# Nanobody variants against a PIG-L family deacetylase

Target, a PIG-L family deacetylase from Bacteroidota: MEHEGSTGFHSMFDGRSVEVVDHVRNILRSSNEVEVLVGTDSHNHSRHTVYCTAIVLRFKKNGAQVIYRRERAPKVTDLWTRLWGEVERSLNVALLLRGTGEIPVRRIDMDLNSDARFGSHKLHAAAVGYIRSHGYEPHTKPDLLIATWAANLLCNGGVRMHEAPTPLSGTGAT

Starting nanobody, numbered sequentially rather than by an antibody scheme: DVQLVESGGGLVQPGGSLRLSCAASESISGINGLAWYRQGPGEQRELVAVITPEGFGAYADSVKGRFTISRDNAKNMVYLLMSNLRPEDTAVYYCNRFQGGPWGQGTQVTVSS

Modelled complex:
Amino acid sequence: MEHEGSTGFHSMFDGRSVEVVDHVRNILRSSNEVEVLVGTDSHNHSRHTVYCTAIVLRFKKNGAQVIYRRERAPKVTDLWTRLWGEVERSLNVALLLRGTGEIPVRRIDMDLNSDARFGSHKLHAAAVGYIRSHGYEPHTKPDLLIATWAANLLCNGGVRMHEAPTPLSGTGAT
Amino acid sequence: DVQLVESGGGLVQPGGSLRLSCAASESISGINGLAWYRQGPGEQRELVAVITPEGFGAYADSVKGRFTISRDNAKNMVYLLMSNLRPEDTAVYYCNRFQGGPWGQGTQVTVSS
Repeated sequence: MEHEGSTGFHSMFDGRSVEVVDHVRNILRSSNEVEVLVGTDSHNHSRHTVYCTAIVLRFKKNGAQVIYRRERAPKVTDLWTRLWGEVERSLNVALLLRGTGEIPVRRIDMDLNSDARFGSHKLHAAAVGYIRSHGYEPHTKPDLLIATWAANLLCNGGVRMHEAPTPLSGTGAT
Repeated sequence: DVQLVESGGGLVQPGGSLRLSCAASESISGINGLAWYRQGPGEQRELVAVITPEGFGAYADSVKGRFTISRDNAKNMVYLLMSNLRPEDTAVYYCNRFQGGPWGQGTQVTVSS
């Protein structure tokens, strides 16, 4: 079963290209009680935006293995558009795994905050509802965002950015 | 630039254990990914383990279940606990930011062959 959405994935530790569905399926077959989590992060460069979607295979005893895809897109300067792009990419990967791979993805991690002091708060309700309507468990701040943390490593090369509590321009009206 | 200095390597028999240490010159609490790499004789440097500030660790398949990465932000230390060592674990081990540089001198681990 070949799907164009299944290309561009790499193992974190050696950078090898992997066929994502077969690779995940093999790990699930060889290990008990593996959680599959998906999350996306993004980083703006001078002329483009990089999105990195991570699939985290979390083992019961400890640790994880990570598969990822990095994508270049035309630069997205609008924060809401960029954050929604992260949500969509996570969902698309989760749907690929469920549909093509019959792989149960447990949850989708999203770097969004429900606190009204943060600019992402208005997007939070829409994203949670959207993800839940597709049958996935949405996780947002202050939850443990393991897949988003992995995506951040692979997108930013070890630099973490934190959302400020001051509302963004144009978000203060209710 | 943070300076990272590796120590704790040595000669060990197969099946043995070692704990590697990595001391940072400044606070590591703001560093997202901290990692251990290794380079065996005639081989390319490879990623072995990475840890996030929250303590989530991920491992190369070759060491999963045998190695444990940890960090102590208060002491500015990163550790690699290696157990059930094999001759193929023989390498110079390096600590660095995930996908960072420059490289330190590393610490030699030799599992007696």

All structures and effects described here are computed predictions, and none has been checked by experiment.

## Variant 1

Mutating V to F at position 50, in CDR2, is expected to reduce affinity sharply. The original valine packs against target M12, whereas the variant yields no reliable pose. An aromatic ring may be too large for this site. The starting design remains the current lead.

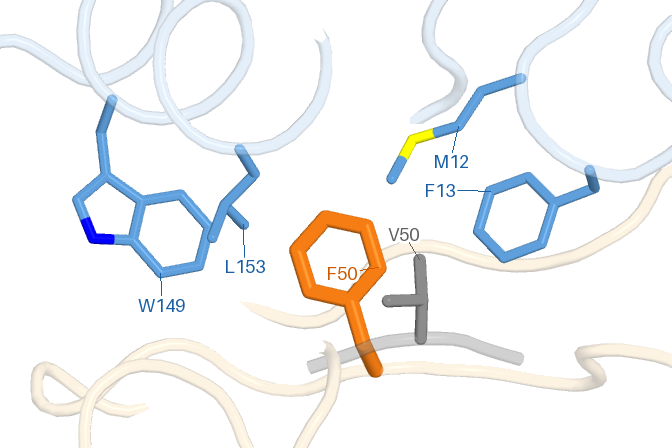
V to F at position 50 near target M12, F13, W149 and L153, with the old side chain gray, the new one orange and target residues blue. These views use one predicted model apiece and draw its polar contacts as dashes; some don't hold up in repeat predictions, and the text doesn't count them.

## Variant 2

With N to D at position 32, in CDR1, computed binding goes up. The asparagine hydrogen-bonds to target N152 and lies against L153 and R160. Aspartate instead makes a backbone hydrogen bond to target W149 and contacts L153 and G158. No salt bridge appears, so the gain may reflect local repositioning more than charge. This variant becomes the current lead.

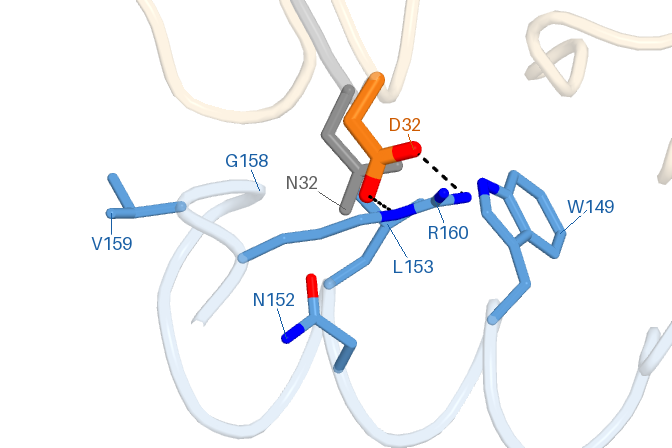
N to D at position 32, with target W149, N152, L153 and R160.

## Variant 3

Together, D to N at position 32, T to S at position 52 and A to F at position 58 are predicted to stabilize the complex. In CDR2, alanine 58 reaches only target F13 and A64, while phenylalanine also reaches V56, V66, I146 and W149, bridging strands and helix. The restored binder N32 hydrogen-bonds to target W149 and N152. Binder S52 keeps the threonine's contact with W149, which binder P53 gains and V50 loses.

Filling the hydrophobic site at position 58 is a plausible source of the gain, although no mutation is isolated. All three enter the current lead.

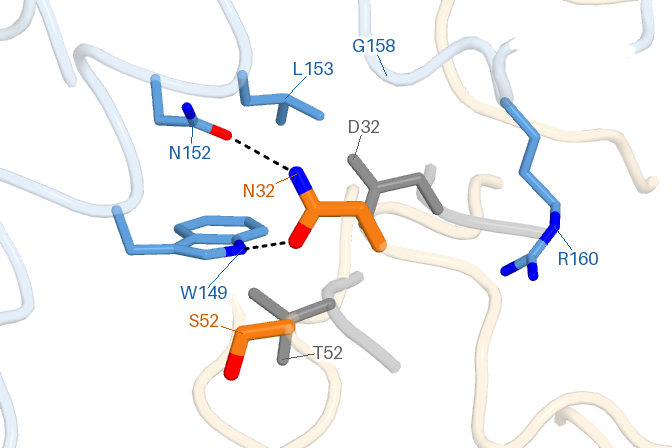
D to N at position 32 and T to S at position 52, with target W149, N152 and L153.

## Variant 4

Changing I to F at position 51, in CDR2, is expected to reduce affinity. Either residue only grazes target W149, so the effect is probably indirect. Binder V50 loses target M12 and F13, and binder F56 exchanges target R58 for L144 and W149, suggesting that the larger ring disturbs its neighbors. The mutation is dropped.

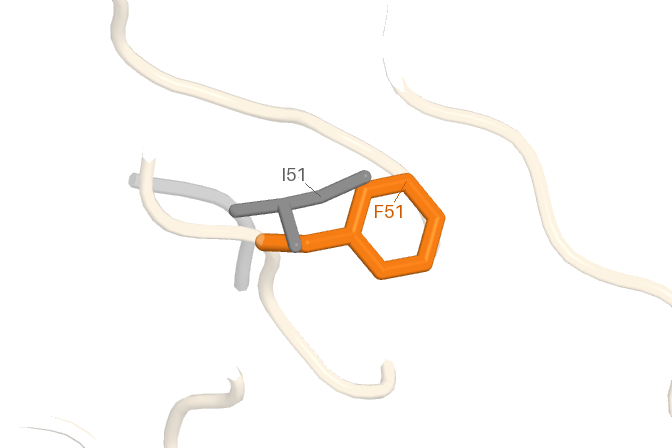
I to F at position 51, with no target residue close enough to draw.

## Variant 5

Computed binding goes down for G to H at position 30, V to I at position 50 and F to M at position 56. In CDR1, histidine loses the glycine's marginal contact with target R160. Isoleucine retains target M12 and F13 and adds L153. In CDR2, however, methionine keeps only target R58, giving up the ring's contacts with G63, A64 and I146. That lost packing may be the main cost. The current lead is retained.

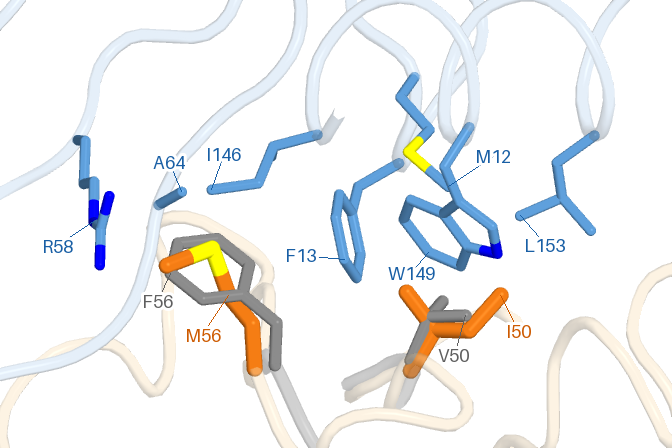
F to M at position 56 and V to I at position 50, with target M12, F13, R58 and I146.

## Variant 6

The mutation G to S at position 57, in CDR2, is predicted to destabilize the complex strongly. The backbone hydrogen bond to target A64 survives, but the pose shifts. Despite some new contacts, binder P53 leaves target W149, and binder F56 leaves target R58 and G63. Glycine may allow a backbone shape or close approach that serine cannot, and it is kept.

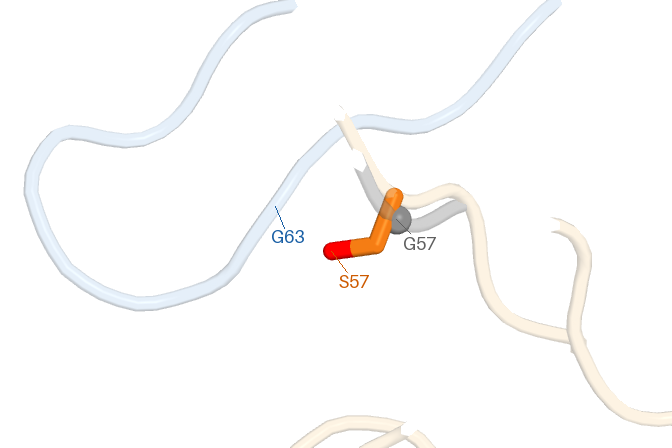
G to S at position 57, beside target G63.

## Variant 7

For Q to N at position 99, in CDR3, computed binding is essentially unchanged. Glutamine brushes target G157, and in a shifted pose the shorter amide brushes G157, V159 and M161. Neither appears to contribute much, and the current lead keeps glutamine.

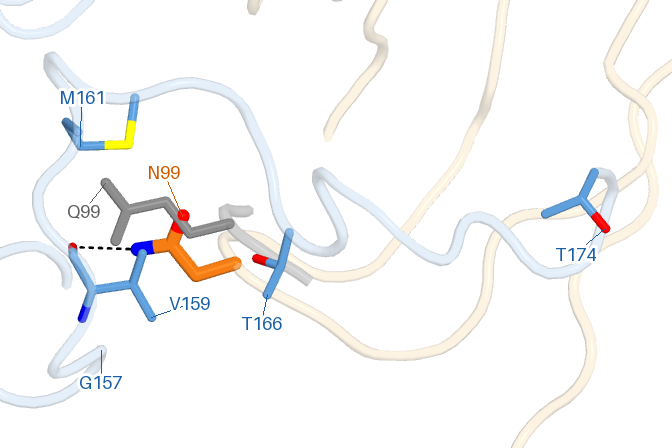
Q to N at position 99, with target G157, V159 and M161.

## Variant 8

Combining G to F at position 33, V to I at position 50 and F to Y at position 56 is expected to reduce affinity greatly. No dependable pose emerges. In the current lead, CDR1 residue G33 just reaches target W149 and L153, so a ring there could crowd the helix. Isoleucine 50 still permits a pose in variant 5, which casts more suspicion on the other two mutations. None is kept.

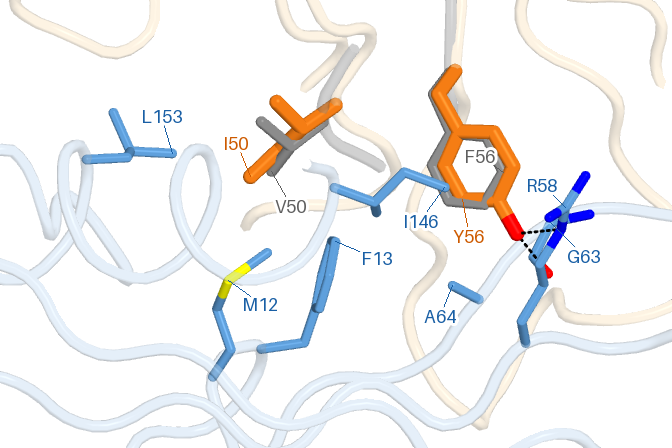
F to Y at position 56 and V to I at position 50, with target M12, F13, R58 and I146.

## Variant 9

The set G to K at position 30, F to H at position 56 and R to N at position 97 is predicted to destabilize the complex. Lysine finds no lasting partner, and CDR3 position 97 has none before or after. As the pose shifts, histidine contacts target L144 and I146 but loses R58, G63 and A64. A smaller, more polar ring may cover this surface less well, though its effect is not isolated. The current lead stands.

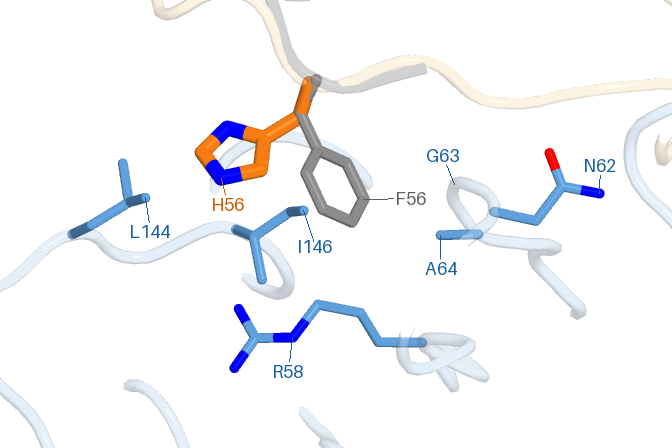
F to H at position 56, with target R58, A64, L144 and I146.

## Variant 10

With I to F at position 51, F to Y at position 56 and R to T at position 97, computed binding goes down steeply. Positions 51 and 97 still make little or no contact. Tyrosine retains target R58 and G63 but loses A64 and I146. The shifted pose gives binder E54 a salt bridge to target R58, but separates binder N32 from target N152 and binder V50 from target M12. Phenylalanine 51 is unfavorable alone, so the new hydroxyl need not explain the whole loss. The set is dropped.

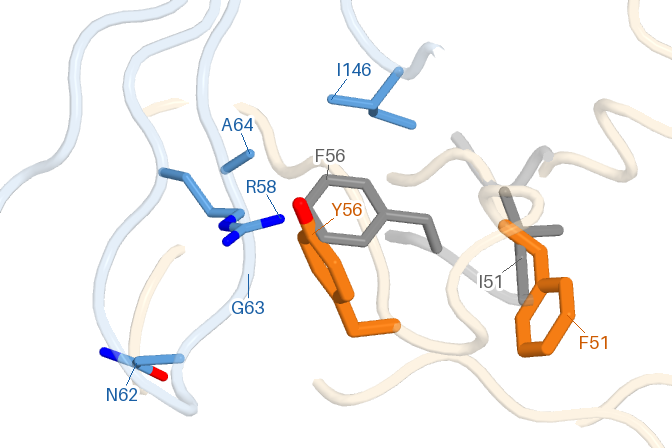
F to Y at position 56 and I to F at position 51, with target R58, G63, A64 and I146.

## Variant 11

Three CDR2 mutations, P to D at position 53, F to S at position 56 and Y to I at position 59, are expected to reduce affinity severely. The variant cannot be placed with confidence. In the current lead, the proline rests on target W149, the phenylalanine spans R58 to I146, and the tyrosine contacts G63 while its backbone pairs with A64. Small polar residues at 53 and 56 probably remove useful nonpolar surface. None is carried forward.

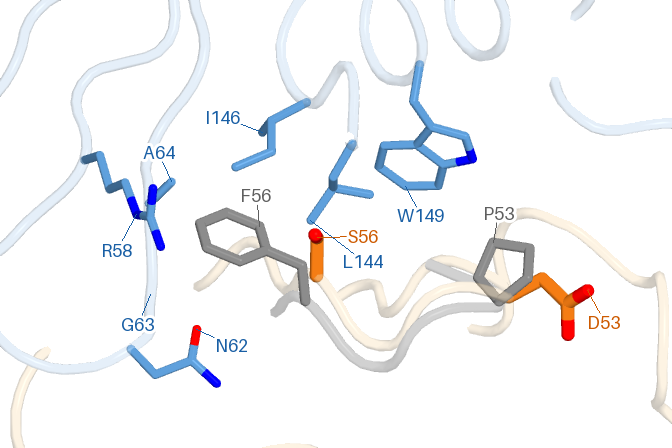
F to S at position 56 and P to D at position 53, laid onto the current lead's pose, with target R58, I146 and W149.

## Variant 12

Changing F to I at position 58 leaves predicted affinity about the same. In a shifted pose, isoleucine keeps target F13, A64, V66 and W149, loses V56 and I146, and gains M12. Binder V50 moves from target M12 and F13 to W149. The site seems to accept a sizable hydrophobic group without requiring a ring. Phenylalanine stays in the current lead.

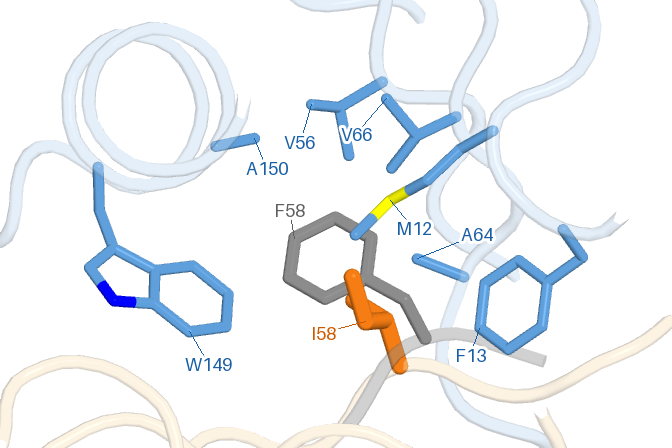
F to I at position 58, with target M12, F13, V66 and W149.

## Variant 13

Together, S to L at position 52, F to Y at position 58 and F to R at position 98 are predicted to destabilize the complex markedly. No credible pose results. The set adds bulk beside target W149, introduces a hydroxyl into the hydrophobic site at 58, and replaces the CDR3 ring lying on target M12, L153 and L154 with a charge. Any of these could be costly, and all are dropped.

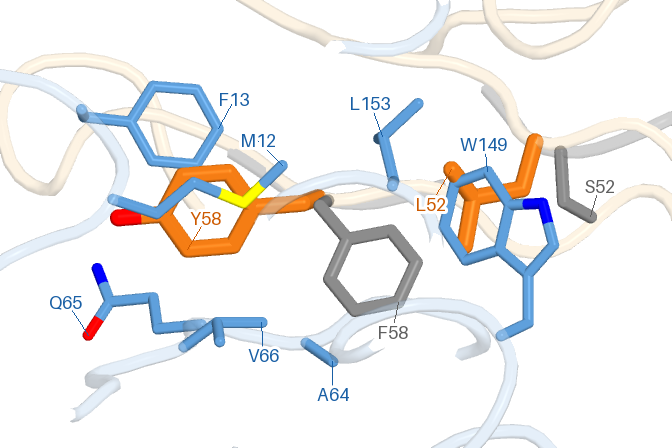
F to Y at position 58 and S to L at position 52, laid onto the current lead's pose, with target F13, V66, W149 and L153.

## Variant 14

Computed binding goes down with N to Y at position 32. Asparagine hydrogen-bonds to target W149 and N152, whereas tyrosine packs against both and has only a backbone hydrogen bond to W149. Given the result with aspartate, this site appears to suit a compact polar residue better than a ring. Asparagine is retained.

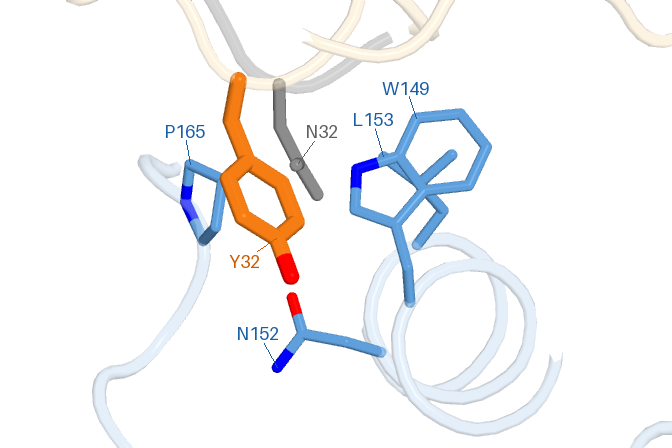
N to Y at position 32, with target W149, N152 and L153.

## Variant 15

The combination of N to Y at position 32, F to W at position 58 and R to Y at position 97 is expected to reduce affinity substantially. The pose is too uncertain to assign contacts. Tyrosine 32 alone is less damaging, which implicates the added mutations. Tryptophan may overfill the site between the target's strands and helix, though tyrosine 97 could also contribute. The current lead is unchanged.

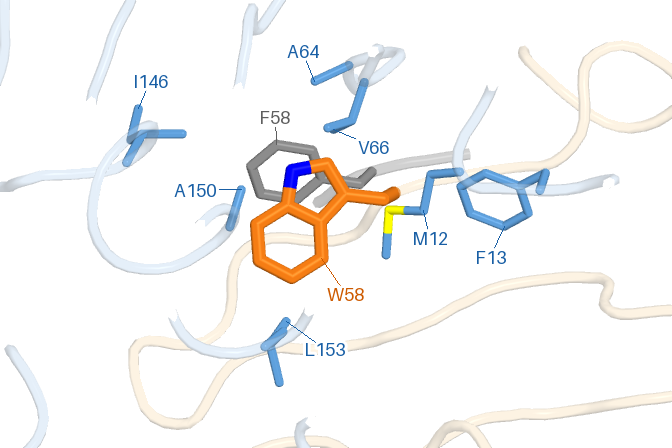
F to W at position 58, with target F13, V66, I146 and L153.

## Variant 16

On its own, S to L at position 52 is predicted to destabilize the complex strongly. Leucine keeps target W149 and adds L153, but binder N32 loses its hydrogen bond to W149, and binder F58 trades W149 for target M12. The longer side chain may wedge against the helix and displace better contacts, which could also help explain variant 13. Serine is kept.

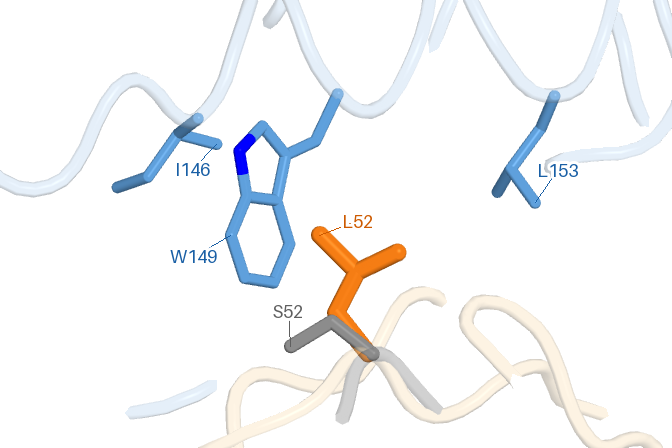
S to L at position 52, with target I146, W149 and L153.

## Variant 17

Combining S to T at position 52, G to L at position 100 and G to E at position 101 is expected to enhance affinity. The pose shifts, and threonine contacts target L153 instead of W149. In CDR3, where neither glycine has a steady partner, leucine packs against target G158 while glutamate remains unengaged.

CDR1 now grips the target loop: binder E26 forms a salt bridge with target R160, and binder G30 and N32 hydrogen-bond to the backbone of target M161 and G157, respectively. These gains apparently outweigh the contacts that binder N32 and P53 lose with target W149, and binder V50 with target F13. No single mutation can be credited, and all three are adopted.

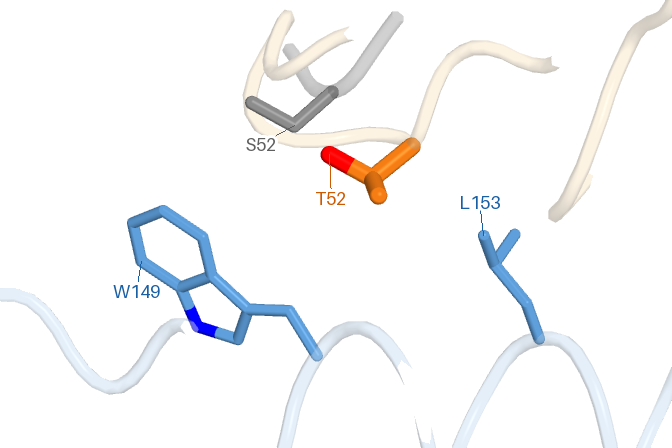
S to T at position 52, with target W149 and L153.

## Final design

Variant 17 is the best design overall, with a confidently modelled interface and computed binding far above that of the start. Positions 32 and 52 have reverted, so the net mutations are A to F at position 58, G to L at position 100 and G to E at position 101.

Final nanobody: DVQLVESGGGLVQPGGSLRLSCAASESISGINGLAWYRQGPGEQRELVAVITPEGFGFYADSVKGRFTISRDNAKNMVYLLMSNLRPEDTAVYYCNRFQLEPWGQGTQVTVSS

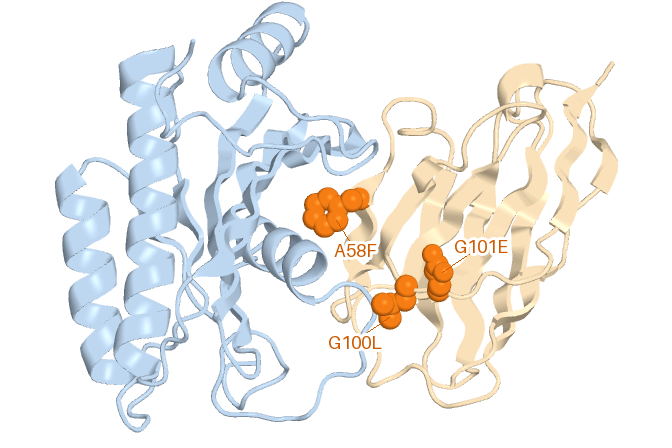
The whole final complex, with the target pale blue, the binder pale orange and side chains that differ from the start as orange spheres.

## What the target wants from a binder

The predictions favor hydrophobic coverage of target M12 and F13, the strand residues V56 and V66, and the helix face from I146 to L154. Binder position 58 is central and suits phenylalanine or, about equally, isoleucine. Binder V50, F56 and F98 complete the patch, with framework L47 and A60 against target F13. Every replacement of binder F56 fares worse, though always alongside other mutations.

Along the target loop from G157 to M161, the models favor backbone hydrogen bonds from CDR1 and CDR3, an acidic binder residue at 26 facing target R160, and nonpolar contact from binder L100. Binder position 32 suits a compact polar side chain, with asparagine also reaching target N152.

The predictions argue against excess bulk in the binder, notably phenylalanine at 50 or 51, tyrosine at 32 and leucine at 52, where serine or threonine fits. Glycine is best kept at 57. Tyrosine or tryptophan at 58, phenylalanine at 33 and arginine at 98 also warrant caution, although they appear only in combinations.